Student: How does a binder grip a surface where greasy side chains lie among charged ones and exposed backbone? That is the problem posed by this site on the DUF4252 domain-containing protein from Segatella salivae.

The target is: MKRWLMLALVAFTCSVMFAQNNTDELISQYSKDKHVQYLRVPQFLLKAALTKLKSADAIELAQQVKGVRVLMLDNCGRHKRNSFRKDVNNLLTKGYQEFAKLKDADNDILVLAKGDEKLITEIGVLMTGEKGCKFAQITGEMNPKDISAMVETVMDM

The starting 67-residue minibinder is: NKKEKIEKAKKLIDNLIENGLSGPGAVKEMNKLIDELEEIIEEDEDDDELAEIAAKLFRLIITYLFA

The two are predicted to dock like this:
């Protein structure tokens, strides 16, 4: 019994190590391009801004988020933007789940989530269309039921 | 020293607003301001003026992202 548990734990650990392609790596890769803009929104900024709203719901959402990181590829060529879209979609085979796919008149929006039905640790939001190409990473310890509200907050950023 | 850093941050934010958010260096300056404010917060967490500056910077970032 104990040997079986130890072997299962080792196998699980190895799988996690090999499945560590994630949004951090994607951001690190693309932020090196001089035409890609990168902006970091740490938690203290989120808390400061949301405290001014004096909404219990907004404050509770802010406590679940540890940070937001945004890539803007609007100034990149079509090839770079297409490569980025492909790389984001490839995350669906690497431990991310599609939470939503939305279309409006000008934009396609893809929402990815990493975690389980109890806890989400990463949310990725890809917006593409006539406004160009933007990707937001939301990190934290987030309740899956709040993902829609968090995505709306980031998109209004 | 802290008051001097806060006044510097206020002036940088005002310059960003005055000179426009569409400049090629706006994101770089915003990231620099974020780093500077983070450092000040580590030294003194309870400052109402600092919280006000942080909220103003956040609104500036939102304006830039969706402009």
């Amino acid at each position: 019994m104990k040997r079986w548990l130890m072997l299962a734990l080792v196998a699980f650990t190895c799988s996690v190590m090999f499945a560590q392609n994630n949004t951090d790596e994607l951001i690190s890769q693309y932020s090196k391009d001089k035409h890609v803009q990168y902006l970091r929104v740490p938690q203290f900024l989120l808390k400061a801004a949301l405290t001014k709203l004096k909404s219990a719901d907004a404050i509770e959402l802010a406590q679940q988020v540890k940070g937001v990181r945004v890539l803007m590829l609007d100034n990149c060529g079509r090839h770079k933007r297409n490569s980025f879209r492909k790389d984001v979609n490839n995350l669906l085979t690497k431990g991310y789940q599609e939470f939503a796919k939305l279309k409006d008149a000008d934009n396609d929006i893809l929402v990815l989530a990493k975690g389980d039905e109890k806890l989400i640790t990463e949310i990725g939001v890809l917006m593409t269309g006539e406004k160009g190409c933007k990707f937001a990473q939301i990190t934290g310890e987030m309740n899956p039921k709040d993902i829609s509200a968090m995505v709306e907050t980031v998109m209004d950023m | 020293n802290k008051k001097e850093k806060i006044e510097k941050a206020k002036k940088l934010i005002d310059n960003l607003i005055e000179n426009g958010l569409s400049g090629p260096g706006a994101v770089k300056e915003m990231n620099k301001l974020i780093d500077e404010l983070e450092e000040i917060i580590e030294e003194d967490e309870d400052d109402d003026e600092l919280a006000e500056i942080a909220a103003k910077l956040f609104r500036l970032i939102i304006t830039y992202l969706f402009a």

Tutor: It has to cover nonpolar surface without stranding polar groups away from water or a partner. All the structures and effects we discuss come from computation, not experiment. Each candidate makes changes to the binder, starting from the best design so far.

Student: Binder I34 rests against target R40, P42 and L45, and binder F66 against target M155, D156 and M157. Is predicted binding enhanced by I34K+F66S?

Tutor: No, greatly diminished, and no reliable bound structure emerges. Lysine probably puts charge into a nonpolar contact while serine gives up packing, but their effects can't be separated.

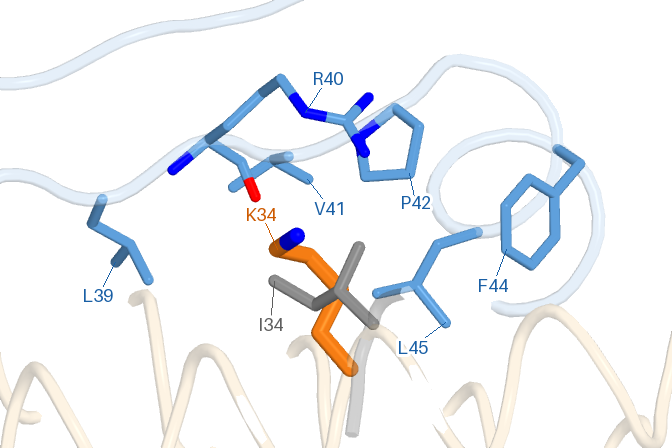
I34K near target R40, P42 and L45, with the old side chain gray, the new one orange and target residues blue. Only one of the repeated predictions is pictured each time, with dashes for its possible hydrogen bonds; the text goes by what most predictions agree on, which may be fewer bonds.

Student: Binder M30 grazes target L39, and binder A55 meets target A48 and K52. Does M30D+A55V retain less predicted affinity than the starting design?

Tutor: Yes, far less, with no trustworthy placement. A carboxylate beside leucine may be costly, and branched valine may fit poorly where alanine sat.

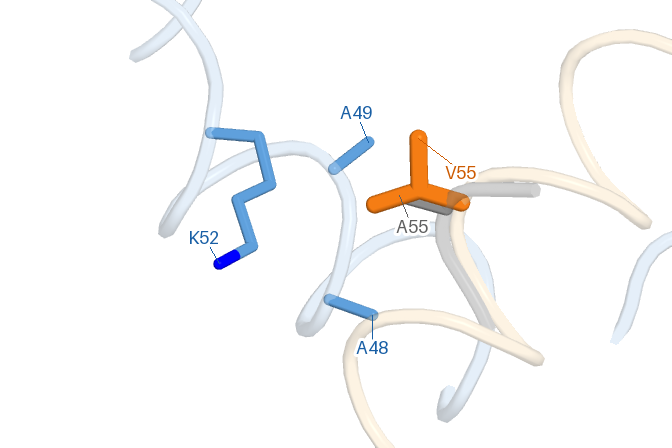
A55V beside target A48, A49 and K52.

Student: Binder A54 touches target F44, while binder L65 nestles among target L39, V70, M72 and M157. Would A54R+L65I tighten or loosen the modelled grip?

Tutor: Loosen it. The new contacts are uncertain. Isoleucine stays hydrophobic, so the long, charged arginine is the likelier culprit.

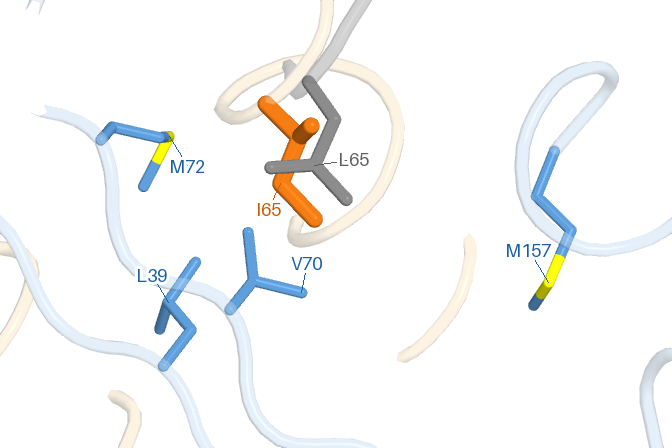
L65I among target L39, V70, M72 and M157.

Student: Binder E38 forms a salt bridge with target R40 and touches its F44. Binder F58 sits among target V41, L45, L46, A49 and M157. Is computed binding enhanced by E38W+F58W?

Tutor: No, diminished, without a dependable structure. Tryptophan cannot replace the charge pair, and it may be too large for phenylalanine's pocket.

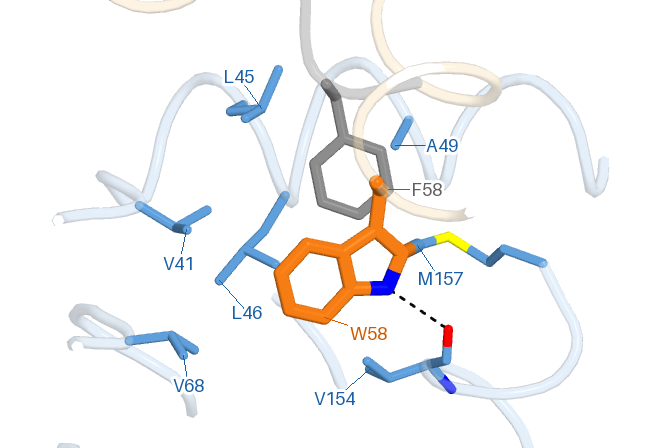
F58W among target V41, L45, L46 and A49.

Student: Binder I61 contacts target L39, and binder I62 target M157. Changing them along with binder E38 and A55, does E38S+A55G+I61V+I62L retain less predicted affinity?

Tutor: Yes, it retains less, and its placement is unresolved. Losing the charge and trimming side chains plausibly both hurt, and glycine may weaken the helix. The starting design stays.

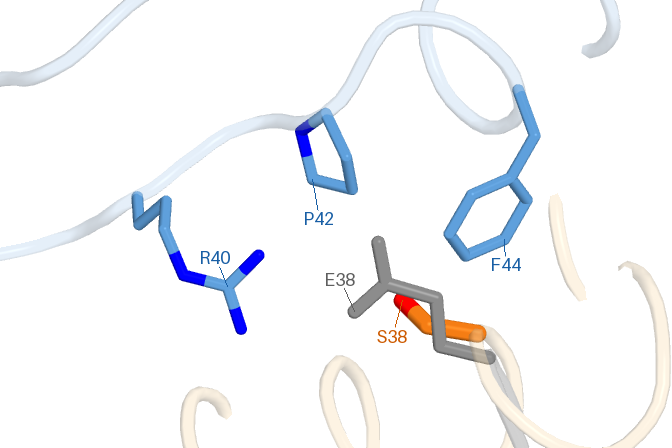
E38S near target R40, P42 and F44.

Student: Binder D35 pairs with target R40, binder I41 and L57 touch target F44 and L45 respectively, and binder F66 meets the target's tail. Would D35Q+I41V+L57I+F66Y tighten or loosen the modelled grip?

Tutor: Neither, likely, so it isn't kept. Binder V41 and I57 preserve their packing. Binder Q35 loses the salt bridge, while Y66 hydrogen-bonds to the backbone of target V154 and M155, perhaps compensating.

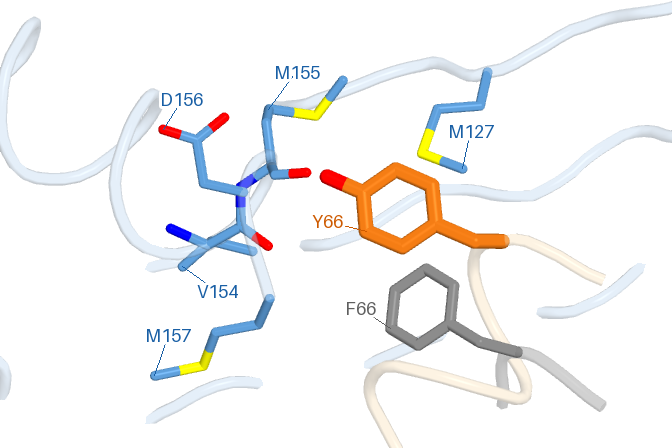
F66Y beside target V154, M155, D156 and M157.

Student: Binder V27 leans on target Q37 and L39, and binder I41 on target F44. Is predicted binding enhanced by V27A+I41Y?

Tutor: Yes, enhanced, and both changes carry forward. Binder Y41 still meets target F44, while binder A27 only brushes the target strand. Binder Y64 loses its hydrogen bond to target Q37, and binder F66 its contact with target M157. These contacts don't explain the gain, though aromatic pairing or reduced crowding might.

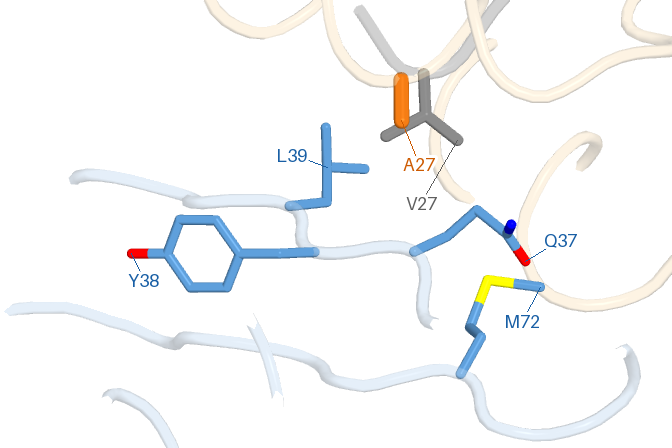
V27A beside target Q37, Y38 and L39.

Student: Binder D35 and E38 both pair with target R40, while binder A54 and L57 touch target F44 and L45 respectively. Does D35L+E38K+A54E+L57F retain less predicted affinity than the best design so far?

Tutor: Yes, far less, with no convincing complex. Target R40 would lose its acidic partners and face a lysine, a likely repulsion. The other changes may add unwelcome charge and bulk to the nonpolar patch.

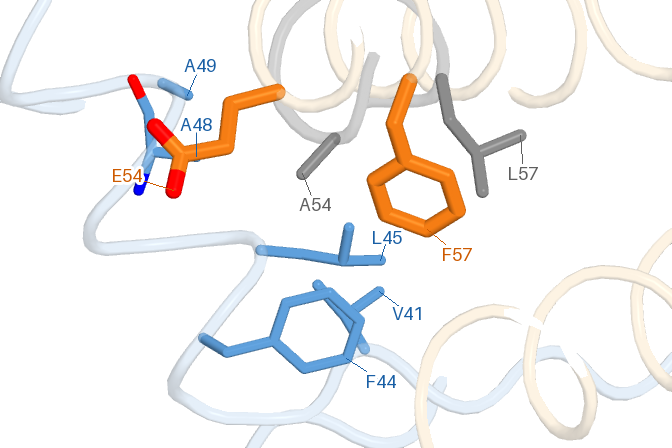
A54E+L57F, laid onto the earlier design's pose, near target F44, L45 and A48.

Student: Binder E38 also touches target P42 and F44, and binder E52 just reaches target K52. Would E38D+E52L tighten or loosen the modelled grip?

Tutor: Loosen it. Binder D38 keeps the bridge to target R40 and touches its F44, but not its P42. Binder L52 finds no lasting partner. Shorter reach, or removing an acid near target K52, could be responsible.

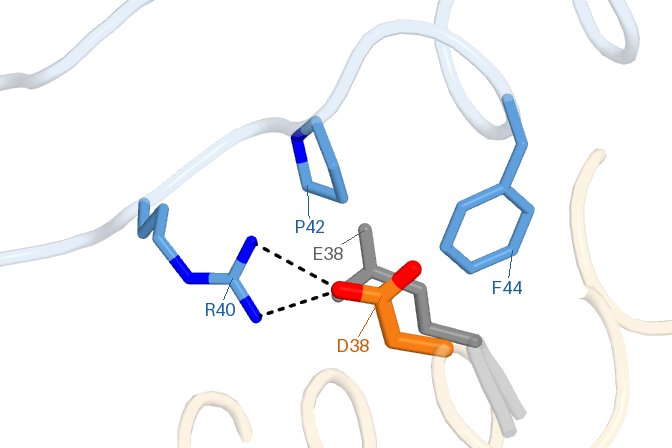
E38D near target R40, P42 and F44.

Student: Binder A27 skims the target strand, binder E38 and A54 flank target F44, and binder L65 covers target L39, V70 and M72. Is computed binding enhanced by A27S+E38D+A54Q+L65E?

Tutor: No, sharply diminished, and the binder can't be placed reliably. Burying glutamate in a hydrophobic patch is a plausible cause, though any of these changes could contribute.

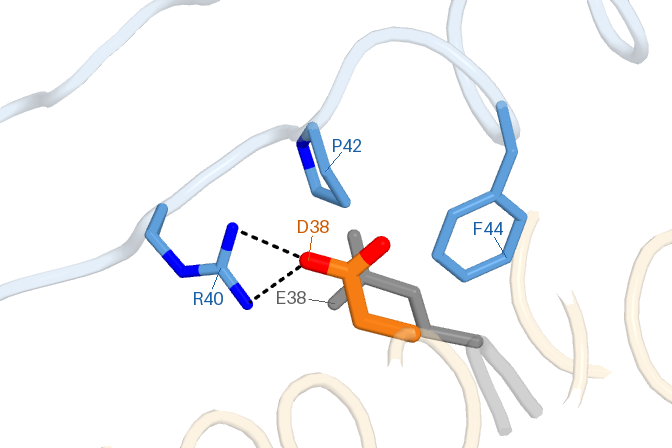
E38D with target R40, P42 and F44.

Student: Binder A51 hardly reaches target A48, and binder E52 only brushes target K52. Does A51I+E52D retain less predicted affinity?

Tutor: No, it holds more, becoming the best design so far. Binder I51 rests on target A48, and binder D52 forms a salt bridge with target K52. Isoleucine seems to fill a gap, while the shorter acid may position its charge better.

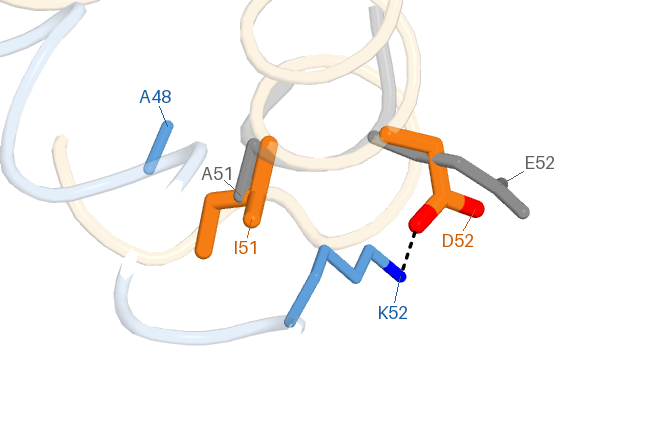
A51I+E52D beside target A48 and K52.

Student: Binder A54 touches target F44, and binder F66 now lacks a steady partner. Would A54S+F66N tighten or loosen the modelled grip?

Tutor: Tighten it, so both are kept. Binder S54 still touches target F44. Binder N66 hydrogen-bonds to the backbone of target M157, and the backbone of binder L65 to target K134. Trading an idle ring for a polar contact may explain the gain.

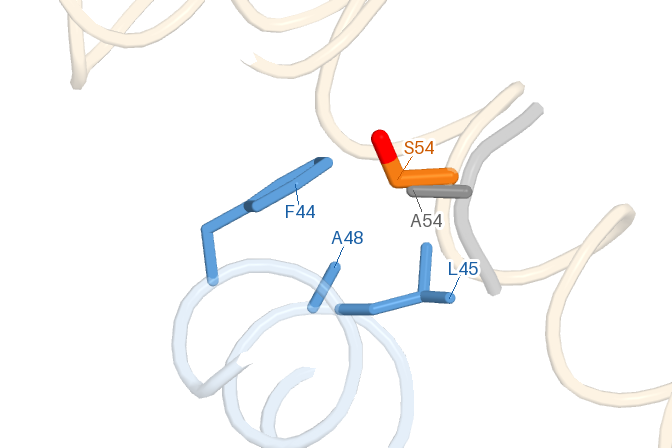
A54S beside target F44, L45 and A48.

Student: Binder P24 grazes target Q37, binder M30 and A55 meet target L39 and K52 respectively, and binder L65 covers target L39, V70 and M72. Is predicted binding enhanced by P24K+M30Y+A55L+L65Q?

Tutor: No, greatly diminished. Binder K24 has no stable partner, Y30 adds a hydrogen bond to target R40's backbone, and binder L55 shifts to target A49. Binder Q65 leaves the patch for target M157, and binder I34 loses target R40 and L45. Lost packing probably outweighs the new bond.

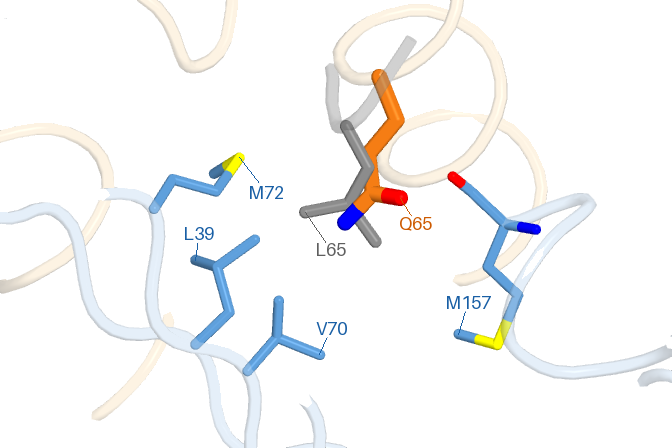
L65Q near target L39, V70, M72 and M157.

Student: With binder P24 and L65 back in those places, binder I62 touches target M157, and binder A67 has no regular contact. Does P24K+I62V+L65I+A67N retain less predicted affinity?

Tutor: No, it holds more, and all four carry forward. Binder K24 now hydrogen-bonds to the backbone of target S31, D33 and V36 and lies against its K34. Binder V62 keeps target M157, binder I65 meets target V70 and K134, and binder N67 stays free. Lysine's bonds may help, but P24K and L65I each also appear in a losing candidate, so their company seems to matter.

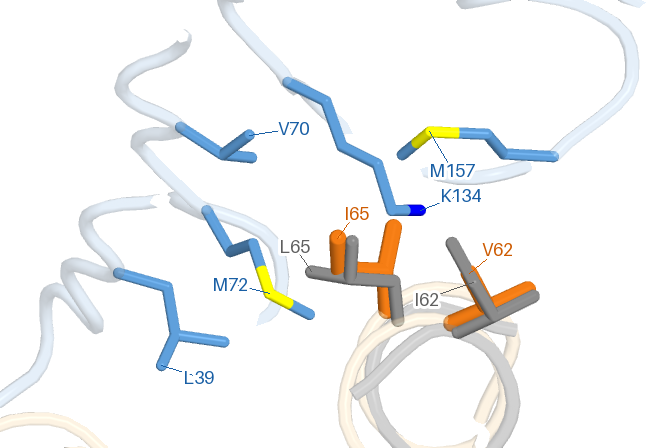
L65I+I62V near target V70, K134 and M157.

Student: Binder S22 and E43 make no lasting target contact. Would S22K+E43M tighten or loosen the modelled grip?

Tutor: Neither, likely. The replacements don't engage the target either, which is presumably why, and they aren't kept.

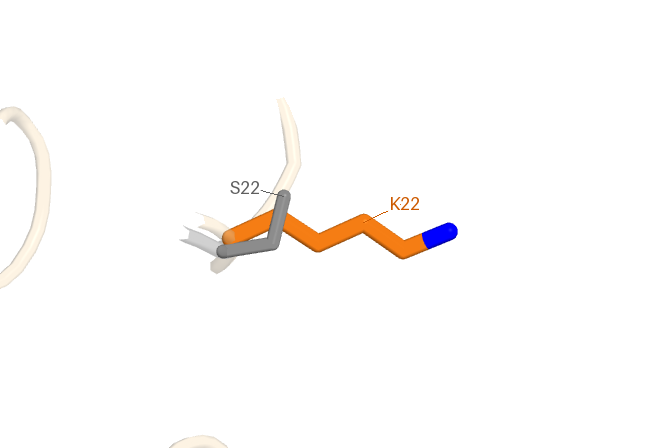
S22K, with no target residue close enough to draw.

Student: Binder E38 pairs with target R40, and binder Y64 spans target Q37, L39 and M72. Is computed binding enhanced by E38D+Y64I?

Tutor: No, greatly diminished. Binder D38 touches target F44 but lacks the salt bridge here, and binder I64 keeps only target L39. Shortening both side chains probably costs more than new contacts elsewhere repay.

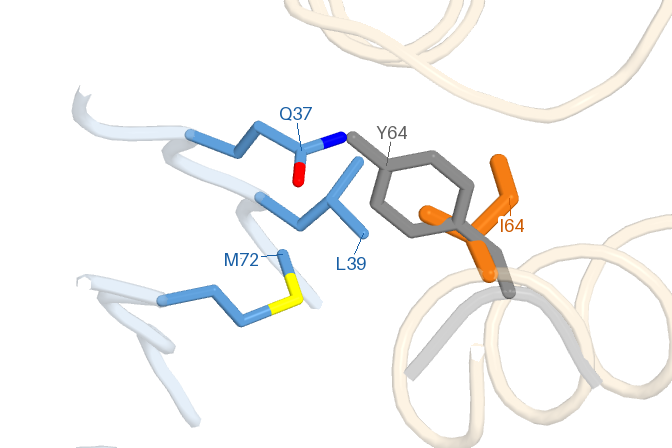
Y64I beside target Q37, L39 and M72.

Student: Binder S54 now lightly touches target F44, L45 and A48, and binder I61 skims target L39, V41 and L45. Does S54F+I61E retain less predicted affinity?

Tutor: Yes, it retains less, although binder F54 packs against those same neighbours and binder E61 against target L39. Contacts alone don't explain it, but stripping water from glutamate may outweigh the added packing.

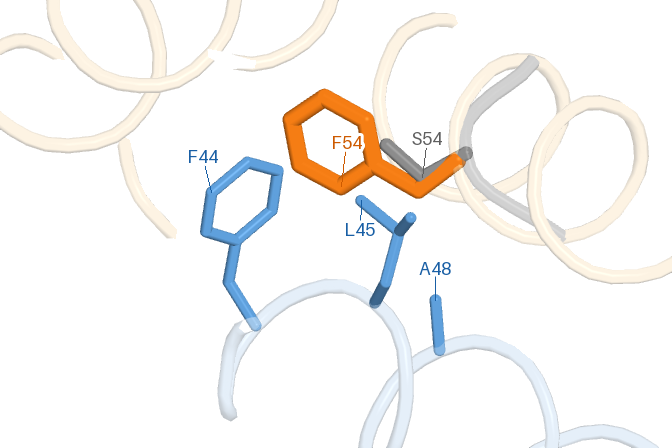
S54F beside target F44, L45 and A48.

Student: Which design is best overall?

Tutor: The one carrying P24K+V27A+I41Y+A51I+E52D+A54S+I62V+L65I+F66N+A67N, with a confidently modelled interface and far better predicted binding than the start.

Its sequence is: NKKEKIEKAKKLIDNLIENGLSGKGAAKEMNKLIDELEEIYEEDEDDDELIDISAKLFRLIVTYINN

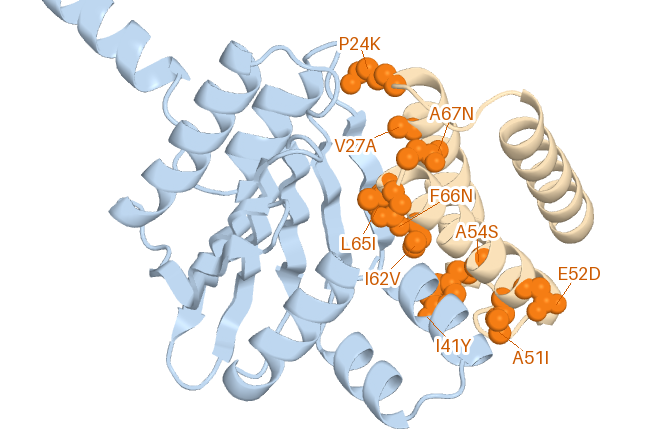
The final complex, with the target pale blue, the binder pale orange and side chains that differ from the start as orange spheres.

Student: What does this target want from a binder?

Tutor: The changes come in groups, so individual preferences are inferences. The predictions favor a hydrophobic centre: binder I34, L37, Y41, I51, L57 and F58 around the target helix bearing F44 and L45, with aromatic Y64 and aliphatic I65 from the binder on the target strands, and binder V62 on target M157.

Around that, they favor acids at binder 35 and 38 for target R40, preferably glutamate at 38, and aspartate at binder 52 for target K52. Binder K24, N31 and N66 supply hydrogen bonds to target backbone, while binder 27, 54 and 55 stay small. They argue against charge at binder 30, 34 or 61, polar side chains at 65, enlarging the ring at 58 and removing the one at 64.